Mutating a minibinder against COX assembly mitochondrial protein

The target is COX assembly mitochondrial protein from Trichomonascaceae.

Target sequence: MSSTPATAHTNLSSETSSTTATSASSGRKVPAWMLAPYEEKEVRARCQEQADRMCADKFLAFGRCSEKNQLLFSWKCAEQKKAMIDCVAYWGSTEKFEEVQDRYITEKQEKLRKEGRL

Starting binder sequence: DEERLEMLAFQLLALELALRHGLISREEYEERVRRVRRRFRKLPGSDEEKERAARRHLREFFGAFFNN

The two are predicted to dock like this:
């Protein structure tokens, strides 16, 4: 019969932590404030990489327009510039950033599970 | 010459993206970069200084959207 391990306790510490627990109930797997600074930087880089992929045709169109219209660039290429800006603004929105962040957190947690670290 | 710097910046970006997505070879990329440098020869500064300014312009542009 195994007995309960005896643990010597001294209950001298009391902690007032009412203000620190509010974000844990958001329903997200890991709130943004729980990422290390280098992970936050990685998420931002991934978001920019996604925008680069999704907007690549707009960047290419604007660049090609710039090559063809050396003298009247600002006027002739305004439509291509607007398309590029609108695309980058869409993929740079808070909503798209949070989608990338959630994906990163999910990948991190799944990797830890496969390694037995949970 | 701010307009010329913007043109330089986005022409170089377009070449970098074309290389990254496999649309041009490394050799074609290098040749086209040389042509871009020739095109902007009259802009003041060395090629290195101009390209550094172009990268700064792009960082400022993308920073408005991604908080970089």

Every structure and effect on binding described here is a prediction model's guess, presumably a reasonable one, and none has been measured.

1. Q: What happens on changing phenylalanine 65 to tyrosine in the starting binder's third helix? A: Predicted binding is about the same, so the starting design remains the running best. Either ring lies against the target's Ile85, Val88 and Ala89, suggesting that this hydrophobic patch accepts the added hydroxyl without rewarding it.

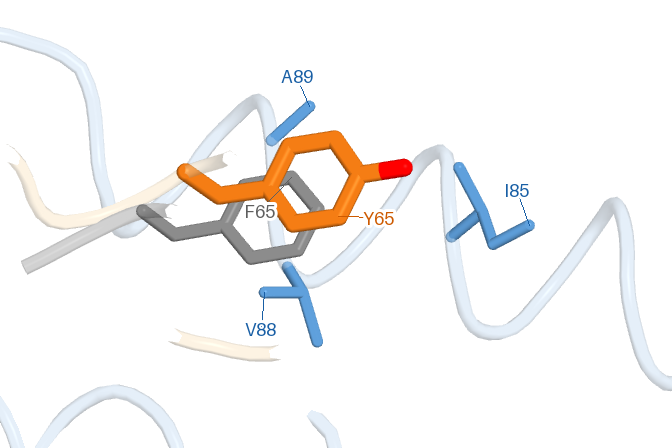
Phenylalanine 65 to tyrosine, with the old side chain in gray, the new one in orange, and target Ile85, Val88 and Ala89 in blue. Each close-up shows one of several predicted models, with close polar atoms joined by dashes; the text counts only contacts that most of the models share.

2. Q: How does the neighboring mutation, phenylalanine 66 to tyrosine, fare? A: This mutant is a poorer predicted binder and is dropped. Phe66 nestles among the target's Cys47, Gln48, Ala51, Val88 and Gly92, whereas tyrosine loses Cys47 and Ala51. Its hydroxyl probably adds bulk and polarity that this largely nonpolar site cannot easily accommodate.

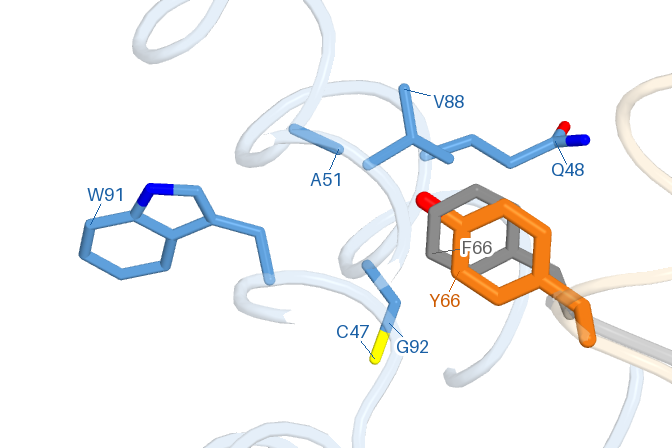
Phenylalanine 66 to tyrosine, with target Cys47, Gln48, Ala51, Val88, Trp91 and Gly92.

3. Q: What is the effect of glutamate 6 to leucine, in the first helix? A: The predicted effect is strongly negative, and glutamate stays. Glu6 rests against target Phe73 and forms a salt bridge with target Lys81, while the mutant cannot be placed reliably on the target. A branched hydrophobic side chain may suit this position poorly; the loss of the old contacts need not be the cause.

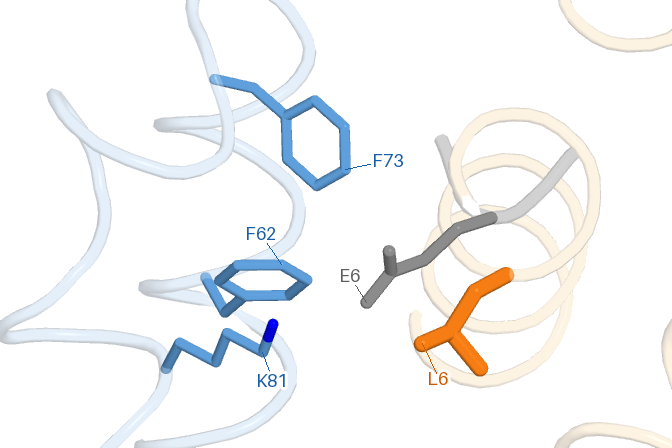
Glutamate 6 to leucine, with target Phe62, Phe73 and Lys81.

4. Q: One turn along that helix, what does phenylalanine 10 to tyrosine do? A: Predicted binding is much weaker, so the running best is unchanged. Phe10 contacts the target's Phe62 and Met84, but with tyrosine no dependable complex emerges. One plausible reason is the cost of burying a hydroxyl among nonpolar side chains.

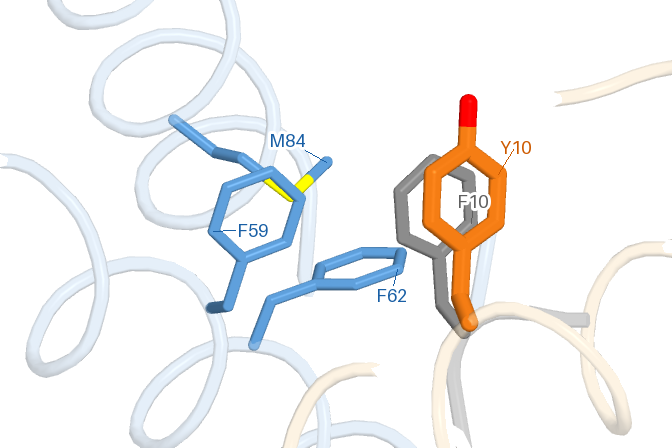
Phenylalanine 10 to tyrosine, with target Phe59, Phe62 and Met84.

5. Q: What comes of changing leucine 17 to isoleucine, also in the first helix? A: The mutant is a better predicted binder and becomes the running best. Leucine touches target Phe59; isoleucine keeps that contact and adds target Ala56. The two are equal in size, so branching nearer the backbone seems to fit this surface more closely.

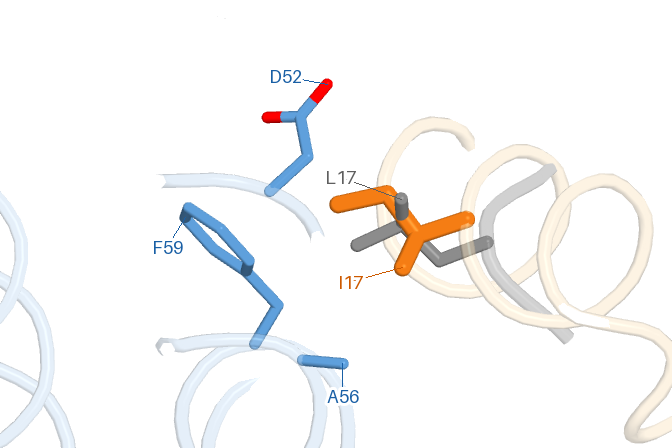
Leucine 17 to isoleucine, with target Asp52, Ala56 and Phe59.

6. Q: With Ile17 in place, how does phenylalanine 66 to threonine turn out? A: It gives a far poorer predicted binder and is discarded. In the running best, Phe66 fills the site around target Cys47, Ala51 and Val88, and its backbone hydrogen-bonds to target Arg44. The mutant's placement is uncertain, perhaps because small, polar threonine cannot fill the ring's space.

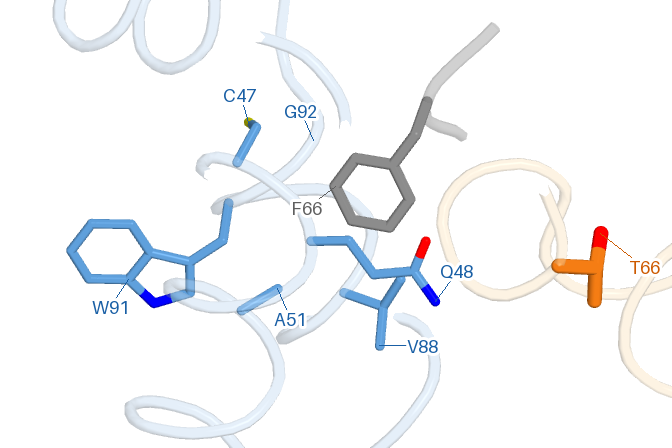
Phenylalanine 66 to threonine, overlaid on the earlier design's pose, with target residues including Cys47, Ala51 and Val88.

7. Q: Back in the first helix, what follows from glutamate 6 to lysine? A: The predicted effect is neutral, and the mutation is not kept. Lysine gives up target Phe73 and Lys81 and finds no lasting partner. Binder Glu3 loses its hydrogen bonding to target Ser74, while binder Met7, Ala14 and Leu23 gain contacts. The salt bridge thus looks dispensable, which points to leucine itself as the earlier problem.

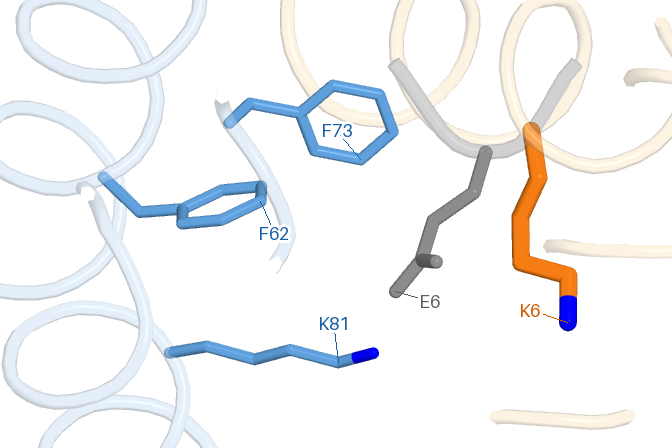
Glutamate 6 to lysine, with target Phe62, Phe73 and Lys81.

8. Q: How does the design respond to alanine 14 to isoleucine, midway along the first helix? A: Predicted binding is far weaker, and alanine is retained. Its methyl group sits against target Leu60, whereas the mutant has no convincing bound arrangement. The helices probably approach too closely here to admit a bulky, branched side chain.

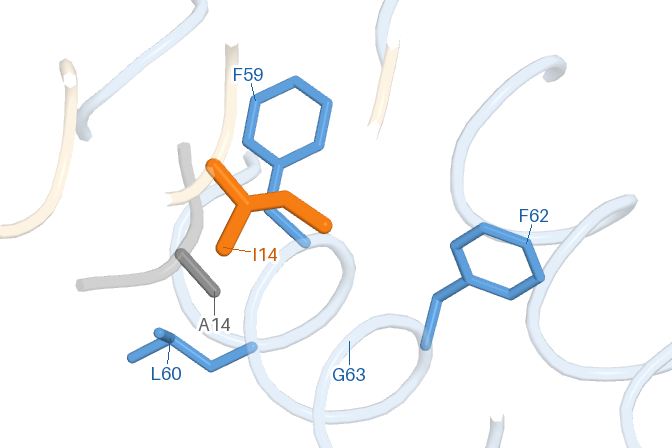
Alanine 14 to isoleucine, with target Phe59, Leu60, Phe62 and Gly63.

9. Q: What does glutamate 51 to alanine do in the third helix? A: The predicted effect is positive, and Ala51 joins Ile17 in the running best. Neither side chain has a stable contact with the target. Elsewhere, binder Met7, Ala14 and Leu23 pick up target Ser66, Phe59 and Ala56, respectively, while binder Glu6 lets go of target Phe73 and Lys81. Alanine may stabilize the helix, but the contacts offer no direct explanation.

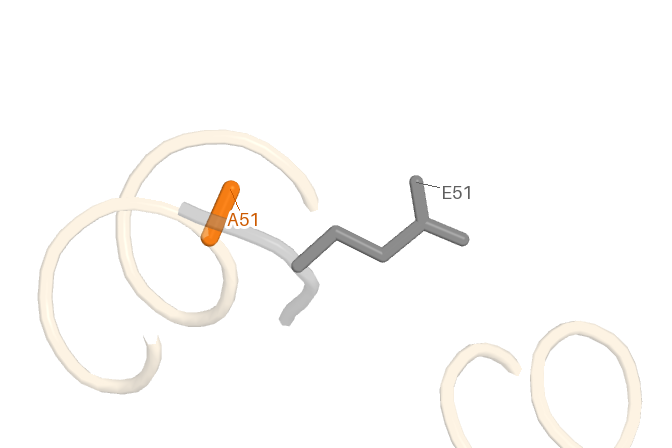
Glutamate 51 to alanine, with no target residue near enough to be drawn.

10. Q: What is the result of alanine 18 to leucine, late in the first helix? A: The mutant is a much poorer predicted binder and is set aside. Ala18 lies against target Leu60, and with leucine the binder's position on the target becomes unclear. As at position 14, crowding is a likely cause.

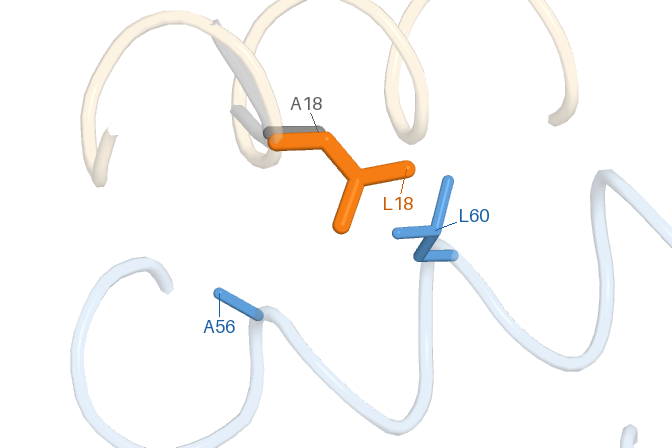
Alanine 18 to leucine, overlaid on the earlier design's pose, with target Ala56 and Leu60.

11. Q: Near the start of that helix, how does glutamate 3 to asparagine fare? A: Predicted binding hardly changes, and the running best stands. Glu3 leans on target Phe73 and hydrogen-bonds to target Ser74, while the shorter asparagine only grazes Phe73. These contacts appear to contribute little.

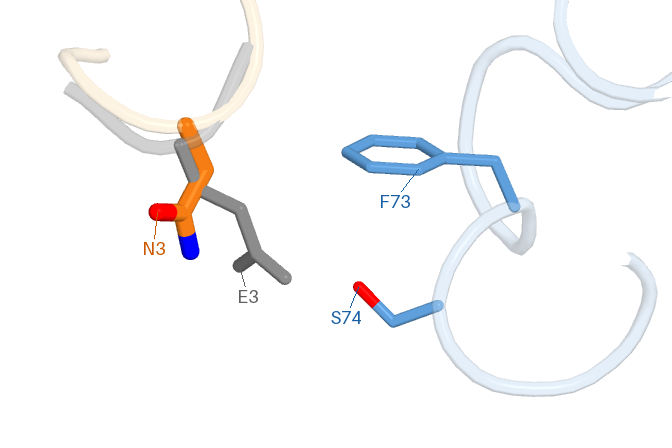
Glutamate 3 to asparagine, with target Phe73 and Ser74.

12. Q: And glutamate 3 to glutamine? A: The predicted effect is again neutral, so Glu3 stays. Glutamine has glutamate's length without its charge, and only brushes target Phe73 and Ser74. Both amides give up the hydrogen bond at no evident cost, possibly because water satisfies the serine just as well.

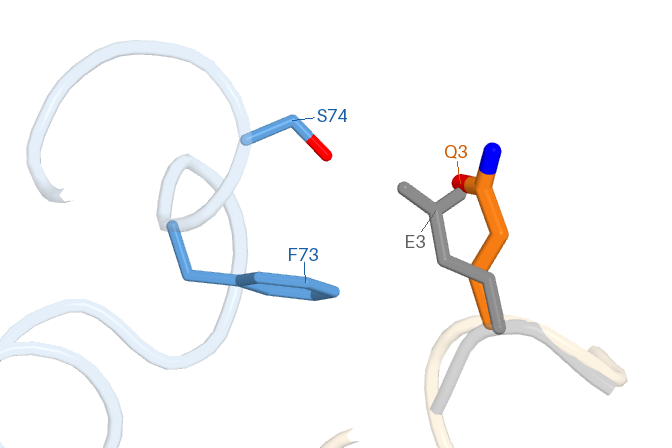
Glutamate 3 to glutamine, with target Phe73 and Ser74.

13. Q: What happens on changing phenylalanine 62 to arginine in the binder's third helix? A: Predicted binding is stronger, and Arg62 is carried forward with Ile17 and Ala51. The ring contacts target Gln48 and Phe59; arginine keeps Gln48, leaves Phe59 and forms a salt bridge with target Asp52. Binder His21 also gains target Ala56, while binder Phe10 loses the target's Phe62. Arginine likely suits this spot because its long stem can pack while its tip pairs with the acid.

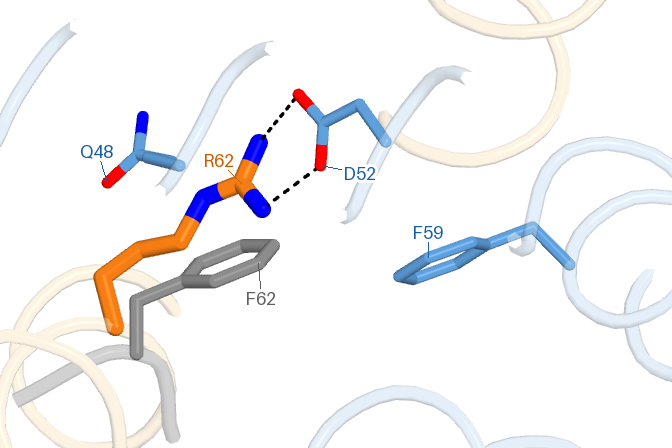
Binder phenylalanine 62 to arginine, with target Gln48, Asp52 and Phe59.

14. Q: At the same position, what does arginine 62 to glutamate do? A: The predicted effect is negative, and arginine is kept. Glutamate still touches target Gln48 and even hydrogen-bonds to it, but the salt bridge to target Asp52 is gone. Two acids may also repel here, supporting the inference that positive charge is what helps.

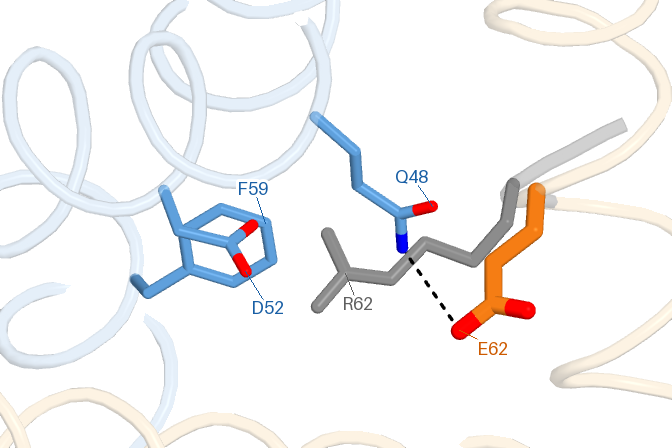
Arginine 62 to glutamate, with target Gln48, Asp52 and Phe59.

15. Q: How does glutamine 11 to arginine, in the first helix, compare with the running best? A: It is a comparable predicted binder and is not adopted. Gln11 hydrogen-bonds to target Ser66 and rests against target Glu67. Arginine touches both, trading the Ser66 hydrogen bonding for a salt bridge to Glu67 and a hydrogen bond to target Gln70. Binder Arg39 meanwhile loses its own bridge to Glu67, so the gains and losses may cancel.

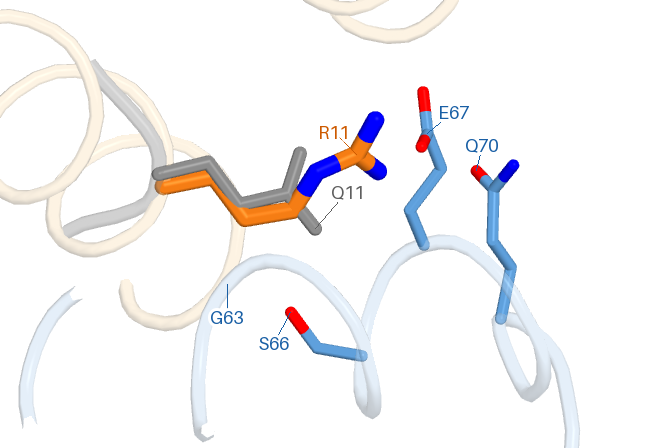
Glutamine 11 to arginine, with target Gly63, Ser66, Glu67 and Gln70.

16. Q: What does alanine 18 to leucine do now that the binder carries Arg62? A: Predicted binding is again much weaker, and Ala18 remains. Leucine reaches target Phe59 as well as Leu60, but the binder shifts. Its Glu3 leaves target Phe73 and Ser74, and its Met7 moves from target Ser66 to Ser74 and Lys81. The larger side chain seems to fit only by displacing the helix.

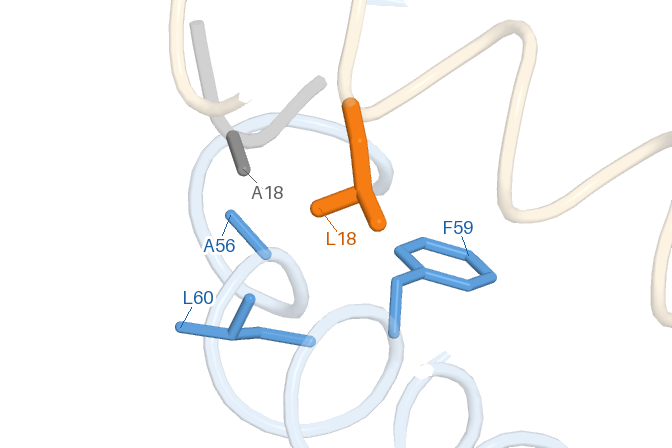
Alanine 18 to leucine, with target Ala56, Phe59 and Leu60.

17. Q: What is the effect of arginine 4 to glutamate, early in the first helix? A: Predicted binding is essentially unchanged, as is the running best. Arg4 only skims target Gln70, Leu71 and Phe73, and glutamate makes glancing contact with Phe73 alone. The position is probably too peripheral for its charge to matter.

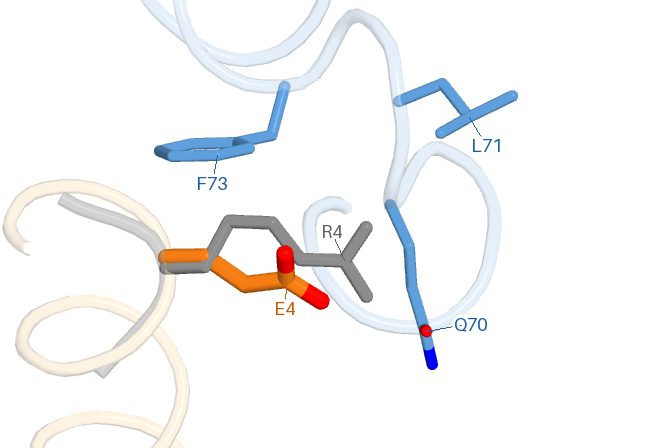
Arginine 4 to glutamate, with target Gln70, Leu71 and Phe73.

18. Q: In the second helix, what comes of arginine 39 to tyrosine? A: The predicted effect is neutral, and arginine stays. Tyrosine preserves the contact with target Gln70 but cannot form the salt bridge to target Glu67. New packing of binder Met7 on target Gln70 and binder Phe10 on target Phe62 may compensate, or nearby binder arginines may already satisfy Glu67.

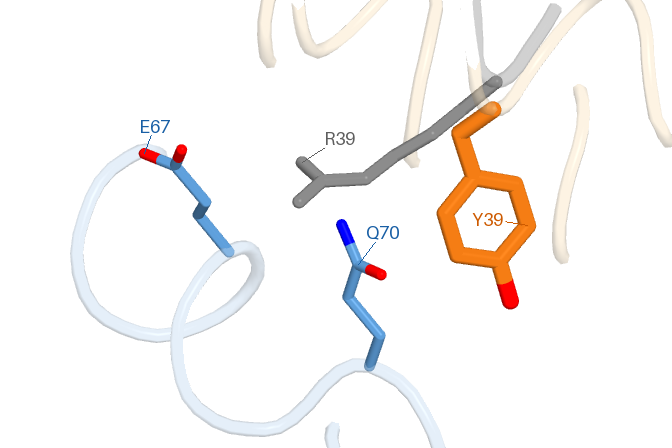
Arginine 39 to tyrosine, with target Glu67 and Gln70.

The best design overall combines leucine 17 to isoleucine, glutamate 51 to alanine and phenylalanine 62 to arginine. It is a far better predicted binder than the starting design, and its interface is modelled with confidence.

Final binder sequence: DEERLEMLAFQLLALEIALRHGLISREEYEERVRRVRRRFRKLPGSDEEKARAARRHLREFRGAFFNN

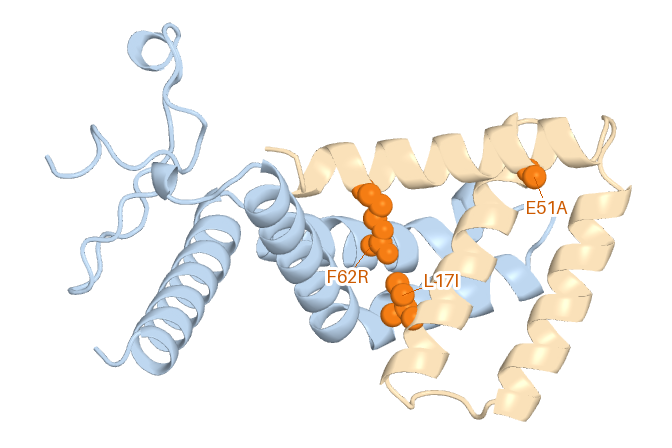
The whole final complex, with the target in pale blue, the binder in pale orange and the side chains that differ from the start as orange spheres.

For this target, the predictions favor a closely fitted hydrophobic face built from the binder's first and third helices. Binder Phe10 meets target Met84, and binder Phe66 fills the site around target Cys47, Ala51 and Val88. Both do best as phenylalanine among the residues tried, whereas position 65 also accepts tyrosine. Binder Leu13 and Phe61, neither of them varied, help cover target Phe59, as does position 17, where isoleucine is preferred to leucine. Positions 14 and 18, close against target Phe59 and Leu60, favor small alanine.

Around that face, the predictions favor arginine at binder position 62, opposite target Asp52, and alanine over glutamate at position 51, away from the interface. Positions 3, 4, 11 and 39 tolerate the polar or charged replacements tried, without predicted gain. The changes to avoid are extra bulk at 14 or 18, a ring hydroxyl at 10 or 66, a small polar residue at 66, an acid at 62 and leucine at 6.